Side-chain swaps in a nanobody against an IFT80/172/WDR35 TPR domain-containing protein

The target was an IFT80/172/WDR35 TPR domain-containing protein from Tylenchomorpha.

Target sequence: MVNLAMFKFDRALELALKSNSHLDTVLGYRQRFLEQTGRRETDPKFLKHLSQVEIDWPHIREKIQEDEEKERRAR

Starting nanobody, numbered sequentially along the chain: QVQLQESGGGLVQAGGSLRLSCVASGRGASIDNAVWFRQAPGKERKFVAAIAGDNTDFAESVKGRFTISRDNAKNTVHLQMNSLKPEDTAVYYCHSIDFDRYEGYWGKGTQVTVSS

Structure prediction before any mutation:
Amino acid sequence: MVNLAMFKFDRALELALKSNSHLDTVLGYRQRFLEQTGRRETDPKFLKHLSQVEIDWPHIREKIQEDEEKERRAR
Amino acid sequence: QVQLQESGGGLVQAGGSLRLSCVASGRGASIDNAVWFRQAPGKERKFVAAIAGDNTDFAESVKGRFTISRDNAKNTVHLQMNSLKPEDTAVYYCHSIDFDRYEGYWGKGTQVTVSS
Repeated sequence: MVNLAMFKFDRALELALKSNSHLDTVLGYRQRFLEQTGRRETDPKFLKHLSQVEIDWPHIREKIQEDEEKERRAR
Repeated sequence: QVQLQESGGGLVQAGGSLRLSCVASGRGASIDNAVWFRQAPGKERKFVAAIAGDNTDFAESVKGRFTISRDNAKNTVHLQMNSLKPEDTAVYYCHSIDFDRYEGYWGKGTQVTVSS
């Protein structure tokens, strides 16, 4: 399950780079996934893009908090 | 808050070596990830090397010549540059992300000049 999710992030990154769109969304959802599963970013490919793109960190933080609230309620 | 400082740049002959350092300082400073970029005059900033956890990646143009390492005890990342070429001439910047605070930090850069 985790390996399948990681494969989907690799695919999503490739598509975002090809389309030149949604890169910050892909990076943000990946960060959310890593935090939810207690993981750190250990893939330099994603780290490189996080550094190159001026990520809107307040937006990413808000998205993570929103998703955490939804999960808390669904329990 | 956290500040990054690069050092180790300078003038070197082609075929020579330089070792760059990126040191994190400030309250709660730590550096567990880093990306090195370089920018030549009039050019866009380009990826050189990255370290995240125990994994590394390099631009094709530097593979086999550059290595990257981390010294957690000193909050430092090193970029060892061997077999330098004139096209490696640039200002080298390090960048690190604090994933607990969602903040990215850039150093001020260090000049590397490789003469032929």

All structures were computed rather than measured, so every effect on binding is a prediction.

Trial 1. With D to S at position 57, D to L at 100 and Y to V at 102, the binder ended up with worse predicted binding than the starting design. In CDR3, Y102 had hydrogen-bonded to target E35 and lain against W57, R61 and I64, a span valine probably could not cover. Binder D57 had touched target P44, and binder D100 had paired with target R40. The variant could not be placed reliably, and the starting design was kept.

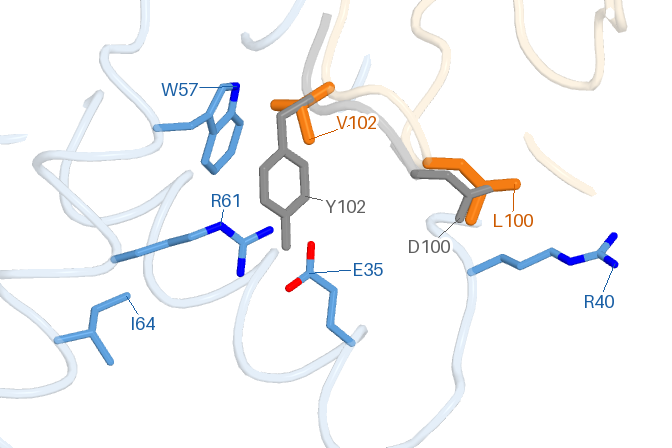
Y to V at 102 and D to L at 100 near target E35, R40 and W57, with old side chains gray, new ones orange and target residues blue. Only one of the repeated predictions is pictured each time, with dashes for its possible hydrogen bonds; only those that persist from model to model count as bonds in the text.

Trial 2. With N to L at position 33, H to S at 95 and D to Q at 100 in place, predicted binding was far weaker than for the starting design. Binder N33 had rested on target L47, and binder H95 had hydrogen-bonded to target S51. Serine may have been too short to keep that bond, but no dependable model showed the new contacts.

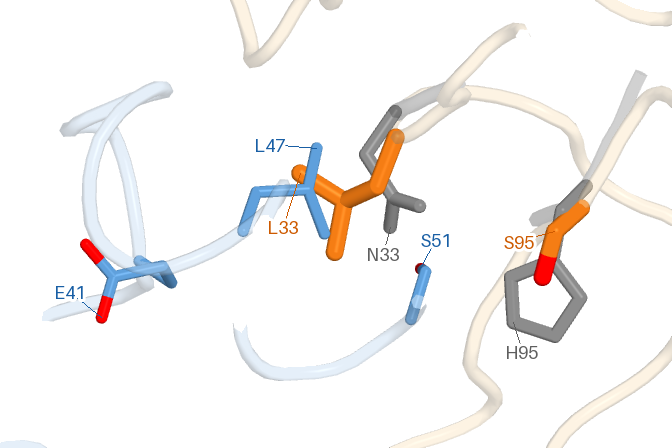
N to L at 33 and H to S at 95, with target E41, L47 and S51.

Trial 3. With A to M at position 52, T to K at 56 and I to V at 97, the binder was predicted to hold the target less firmly. Its A52 had sat against target T42 and P44, its T56 had grazed P44, and its I97 had met target L50 and W57. Crowding by methionine or lost hydrophobic contact with valine was plausible, although the variant's placement was uncertain.

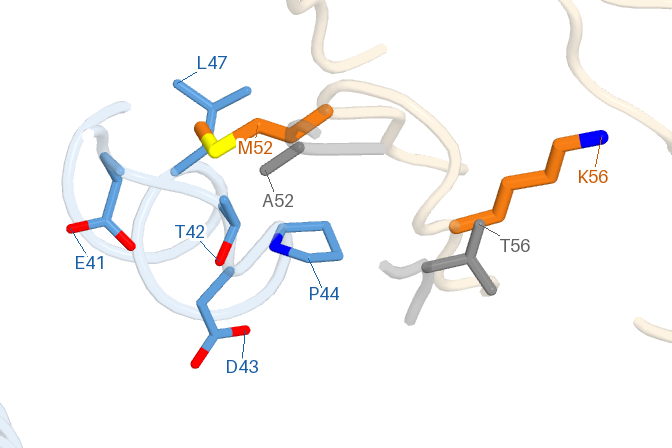
A to M at 52 and T to K at 56, beside target T42, P44 and L47.

Trial 4. Swapping D to S at position 57, F to D at 99 and Y to Q at 102 rendered the binder far less sticky toward the target in the prediction. Binder F99 had nestled among target Q31, E41, L47 and L50. No reliable complex emerged, but burying a carboxylate beside two leucines would probably be costly, as would losing both aromatic rings.

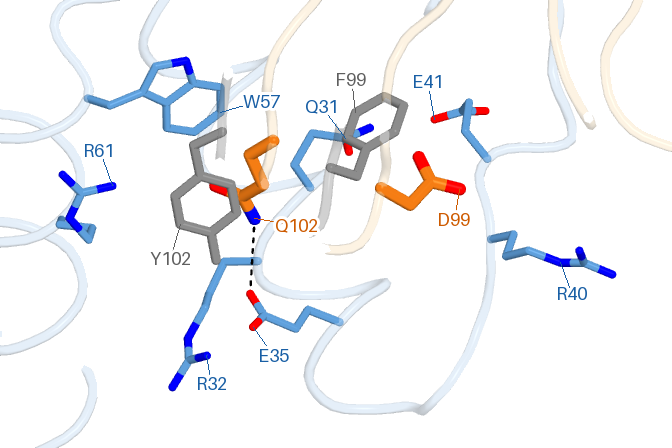
F to D at 99 and Y to Q at 102, with target Q31, E35, E41 and W57.

Trial 5. As for A to K at position 50 and F to K at 99, the binder ended up with far worse predicted binding. Its A50 had touched target P44, while its F99 had reached target L47 and L50. Both swaps brought charge to largely nonpolar contacts, a likely mismatch, though where the lysines settled was unclear.

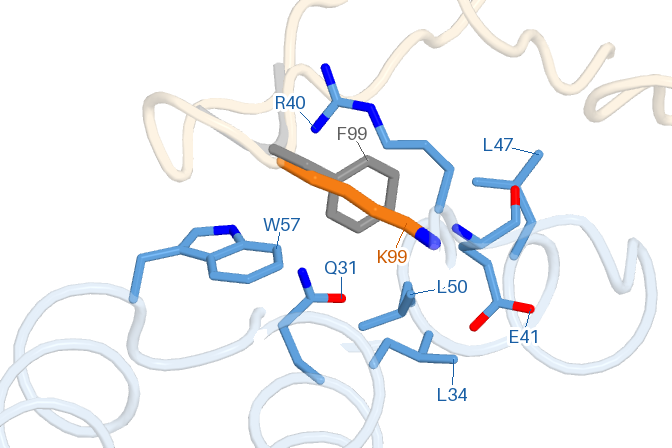
F to K at 99, overlaid on the earlier design's pose, with target Q31, E41, L47 and L50.

Trial 6. With V to R at position 35, N to T at 55 and D to S at 57 in place, computed binding was far weaker. Binder V35 had fitted against target L47 and S51, and binder N55 had hydrogen-bonded to the backbone of target T42. Arginine may have been too bulky and threonine too short, but there was no trustworthy structure to check.

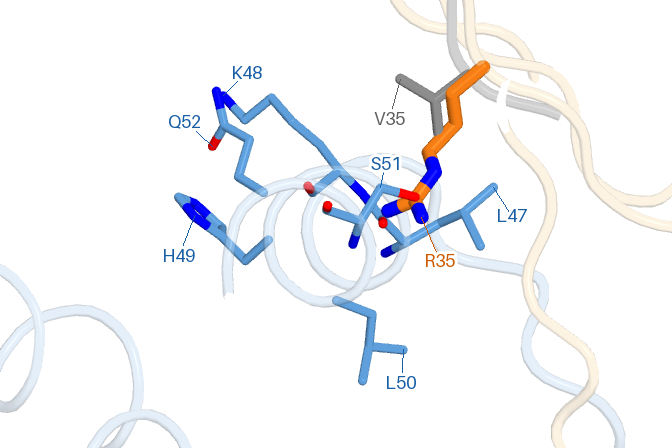
V to R at 35, superimposed on the earlier design's pose, with target L47, L50 and S51.

Trial 7. With N to E at both positions 33 and 55, the binder was expected to hold the target less firmly. The neutral amides had met target L47 and the T42 and P44 loop, respectively. Glutamate is longer, charged and unable to donate a side-chain hydrogen bond, any of which could have mattered. Its contacts remained unresolved.

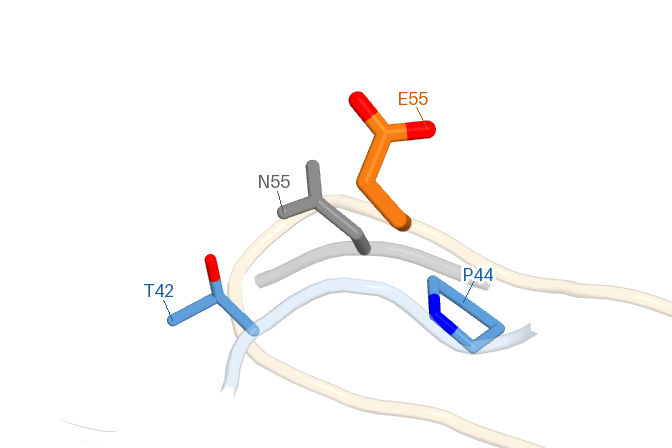
N to E at 55, beside target T42 and P44.

Trial 8. Here, A to G at position 34, G to N at 53 and N to D at 55 lowered the binder's predicted stickiness. Its A34 had only brushed target L47, and its G53 target E41 and T42. If binder N55 had donated its hydrogen bond to the T42 backbone, aspartate could not have replaced it. Adding and removing glycine may also have altered the loops, but no clear binding geometry emerged.

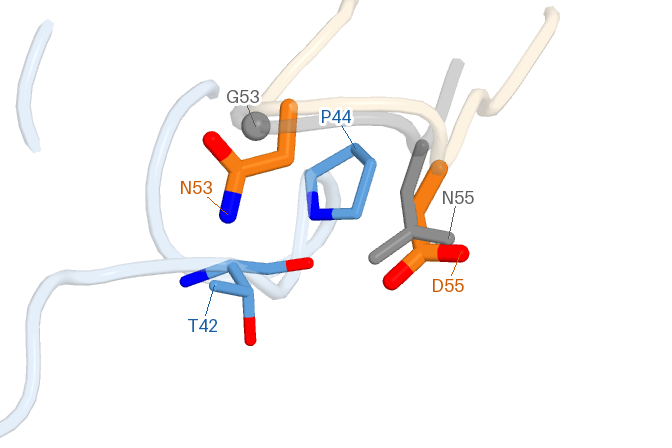
N to D at 55 and G to N at 53, with target T42 and P44.

Trial 9. After F to Y at position 99 and Y to Q at 102, the binder ended up with worse computed binding and no settled placement. Tyrosine kept the ring at 99 but added a hydroxyl to a side chain that had met target leucines. Glutamine removed the ring that had covered target W57 and R61. Either swap could have been responsible.

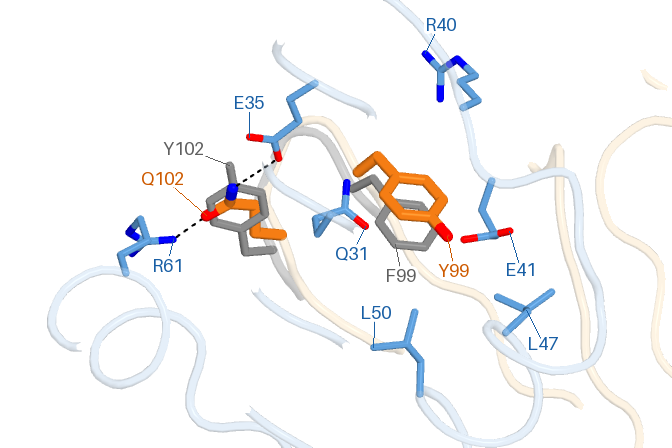
F to Y at 99 and Y to Q at 102, among target Q31, E35, L47 and R61.

Trial 10. With F to L at position 99, D to R at 100 and Y to S at 102 in place, predicted binding was weaker. The new contacts could not be established. Leucine and serine presumably covered less of the target than the two rings had, and arginine may have been repelled by target R40.

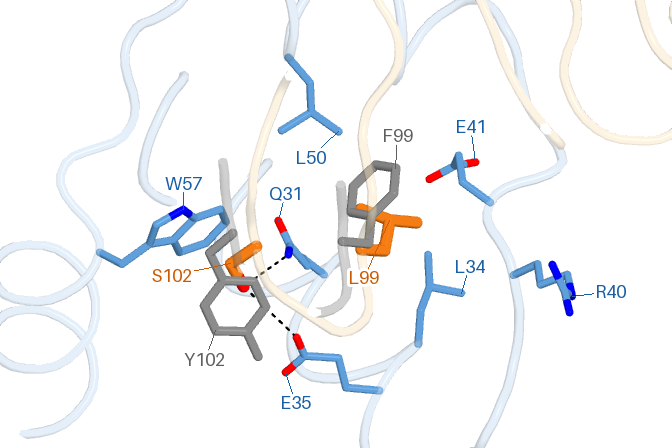
F to L at 99 and Y to S at 102, with target Q31, E35, L50 and W57.

Trial 11. With N to D at position 55 and T to I at 56, the binder was predicted to hold the target less firmly. Since its T56 had scarcely reached target P44, suspicion fell on the bond from its N55 to target T42, although no reliable model separated the swaps. The starting design remained the best design so far.

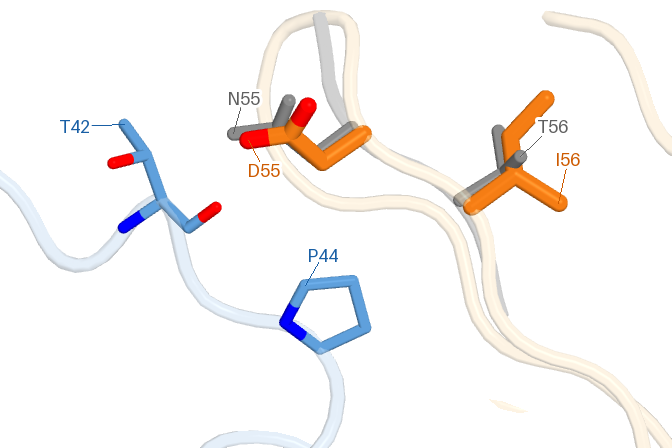
N to D at 55 and T to I at 56, near target T42 and P44.

Trial 12. Together, A to V at position 50, Y to W at 102 and E to R at 103 rendered the binder far stickier in the prediction. Binder W102 kept target W57 and R61 and added G28, Q31 and I60, while the tyrosine's contacts with E35 and I64 dropped away in this model. The broader ring plausibly covered these helices better, though no variant isolated it. Binder V50 still met target P44, and binder R103 grazed target W57, where glutamate had made no lasting contact. Elsewhere, binder A52 traded target P44 for L47, binder D57 left P44, and binder F99 left target L50. All three swaps were carried forward.

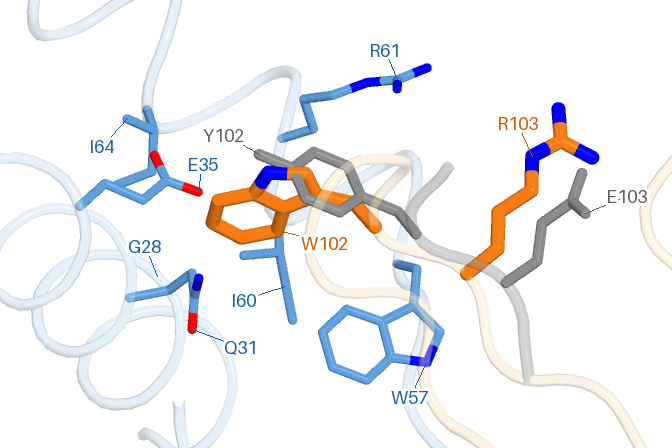
Y to W at 102 and E to R at 103, with target G28, Q31, W57, I60 and R61.

Trial 13. As for D to S at position 32, N to Y at 33 and R to Y at 103, predicted binding ended up far worse than for the best design so far. In that design, binder D32 had formed a salt bridge with target R40, which serine could not make. Tyrosine at 33 may have crowded target L47, whereas binder R103 had little contact to lose. The variant had no convincing placement and was dropped.

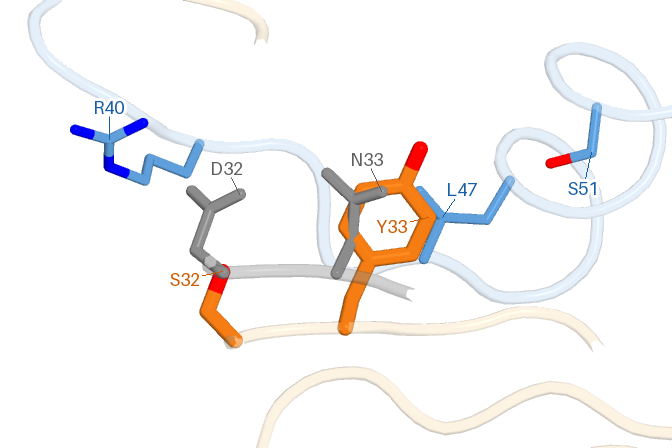
N to Y at 33 and D to S at 32, with target R40, L47 and S51.

Trial 14. With D to E at position 54 and D to P at 100 in place, predicted binding was far stronger than for the best design so far. Neither residue at 54 touched the target consistently, and proline gave up the salt bridge to target R40 while only skimming Q31, E35 and R61. These contacts did not explain the gain, although proline may have stiffened CDR3 in a useful shape. In the binder's framework, F37 exchanged target Q52 for L50, and R45 met target S51, hydrogen-bonding through its own backbone. Binder V35 lost target S51, and binder A52 lost target L47. Both swaps were kept.

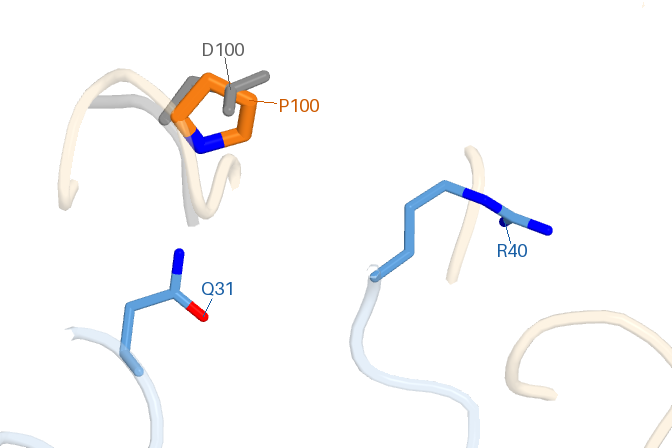
D to P at 100, near target Q31 and R40.

Trial 15. With D to E at position 57 and I to L at 97, the binder was predicted to hold the target less firmly than the best design so far. Its E57 preserved the contact with target P44 and a salt bridge to K48, while its L97 kept target W57 and added L47 and L50. Binder H95 and W106 also gained target L50 and S51, respectively, but binder W102 lost target E35 and I60. That disturbance may have outweighed the added packing, and neither swap was kept.

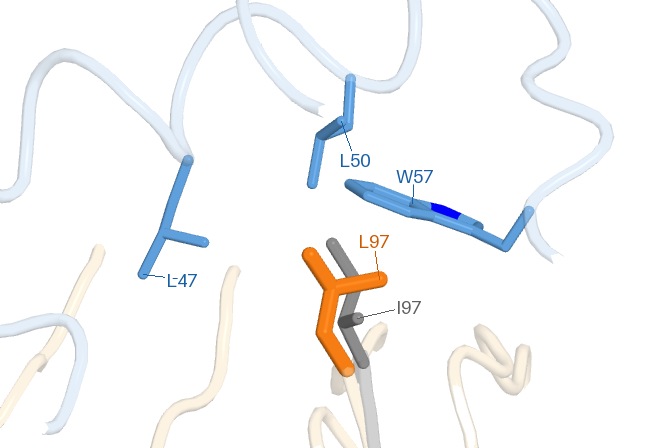
I to L at 97, among target L47, L50 and W57.

Trial 16. In this trial, F to L at position 99, P to L at 100 and R to E at 101 made the modeled binder far less sticky. Its F99 had touched target Q31, E41, L47 and W57 and made a backbone hydrogen bond to Q31, whereas leucine retained only packing against Q31. Binder L100 and E101 merely brushed target R61. Losing the ring, and perhaps proline's rigidity, apparently outweighed new contacts from binder H95 and I97 to target L50. The swaps were discarded.

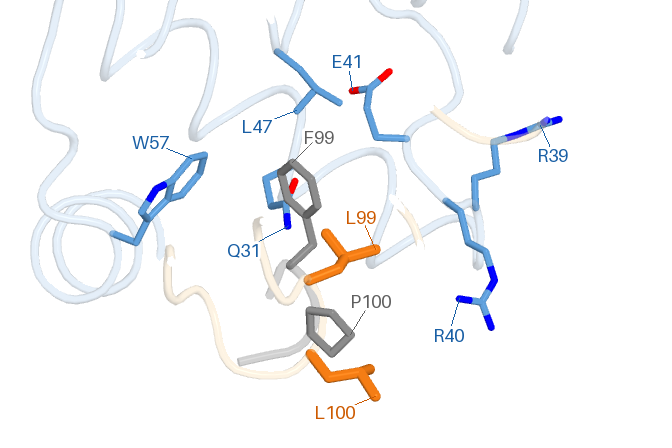
F to L at 99 and P to L at 100, with target Q31, E41, L47 and W57.

The best design overall came from trial 14 and was predicted to bind far better than the start, with a confidently modeled interface. It carried V50, E54, P100, W102 and R103.

Final sequence: QVQLQESGGGLVQAGGSLRLSCVASGRGASIDNAVWFRQAPGKERKFVAVIAGENTDFAESVKGRFTISRDNAKNTVHLQMNSLKPEDTAVYYCHSIDFPRWRGYWGKGTQVTVSS

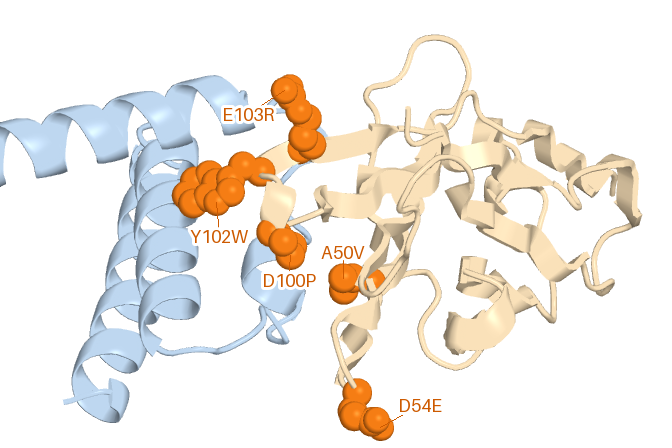
The whole final complex, with the target pale blue, the binder pale orange and side chains that differ from the start as orange spheres.

The predictions favored two aromatic anchors in the binder's CDR3: phenylalanine at 99 against target Q31, E41, L47 and W57, and tryptophan at 102. In the final model, that tryptophan spanned target G28, Q31, R32, W57, I60, R61 and I64 and hydrogen-bonded to E35. Isoleucine at 97 and proline at 100 accompanied them, and a salt bridge from position 100 was dispensable.

Along target T42 to L47, the favored binder offered compact nonpolar side chains at 35, 50 and 52 and neutral amides at 33 and 55. Its D57 paired with target K48, while its framework residues F37, E44, R45 and F47 met the target's K48 to Q52 loop. Because swaps always came in groups, these preferences remained inferences. Within that limit, the predictions argued against removing either aromatic ring, putting charge at 35, 50 or 99, or replacing the hydrogen-bonding asparagine at 55.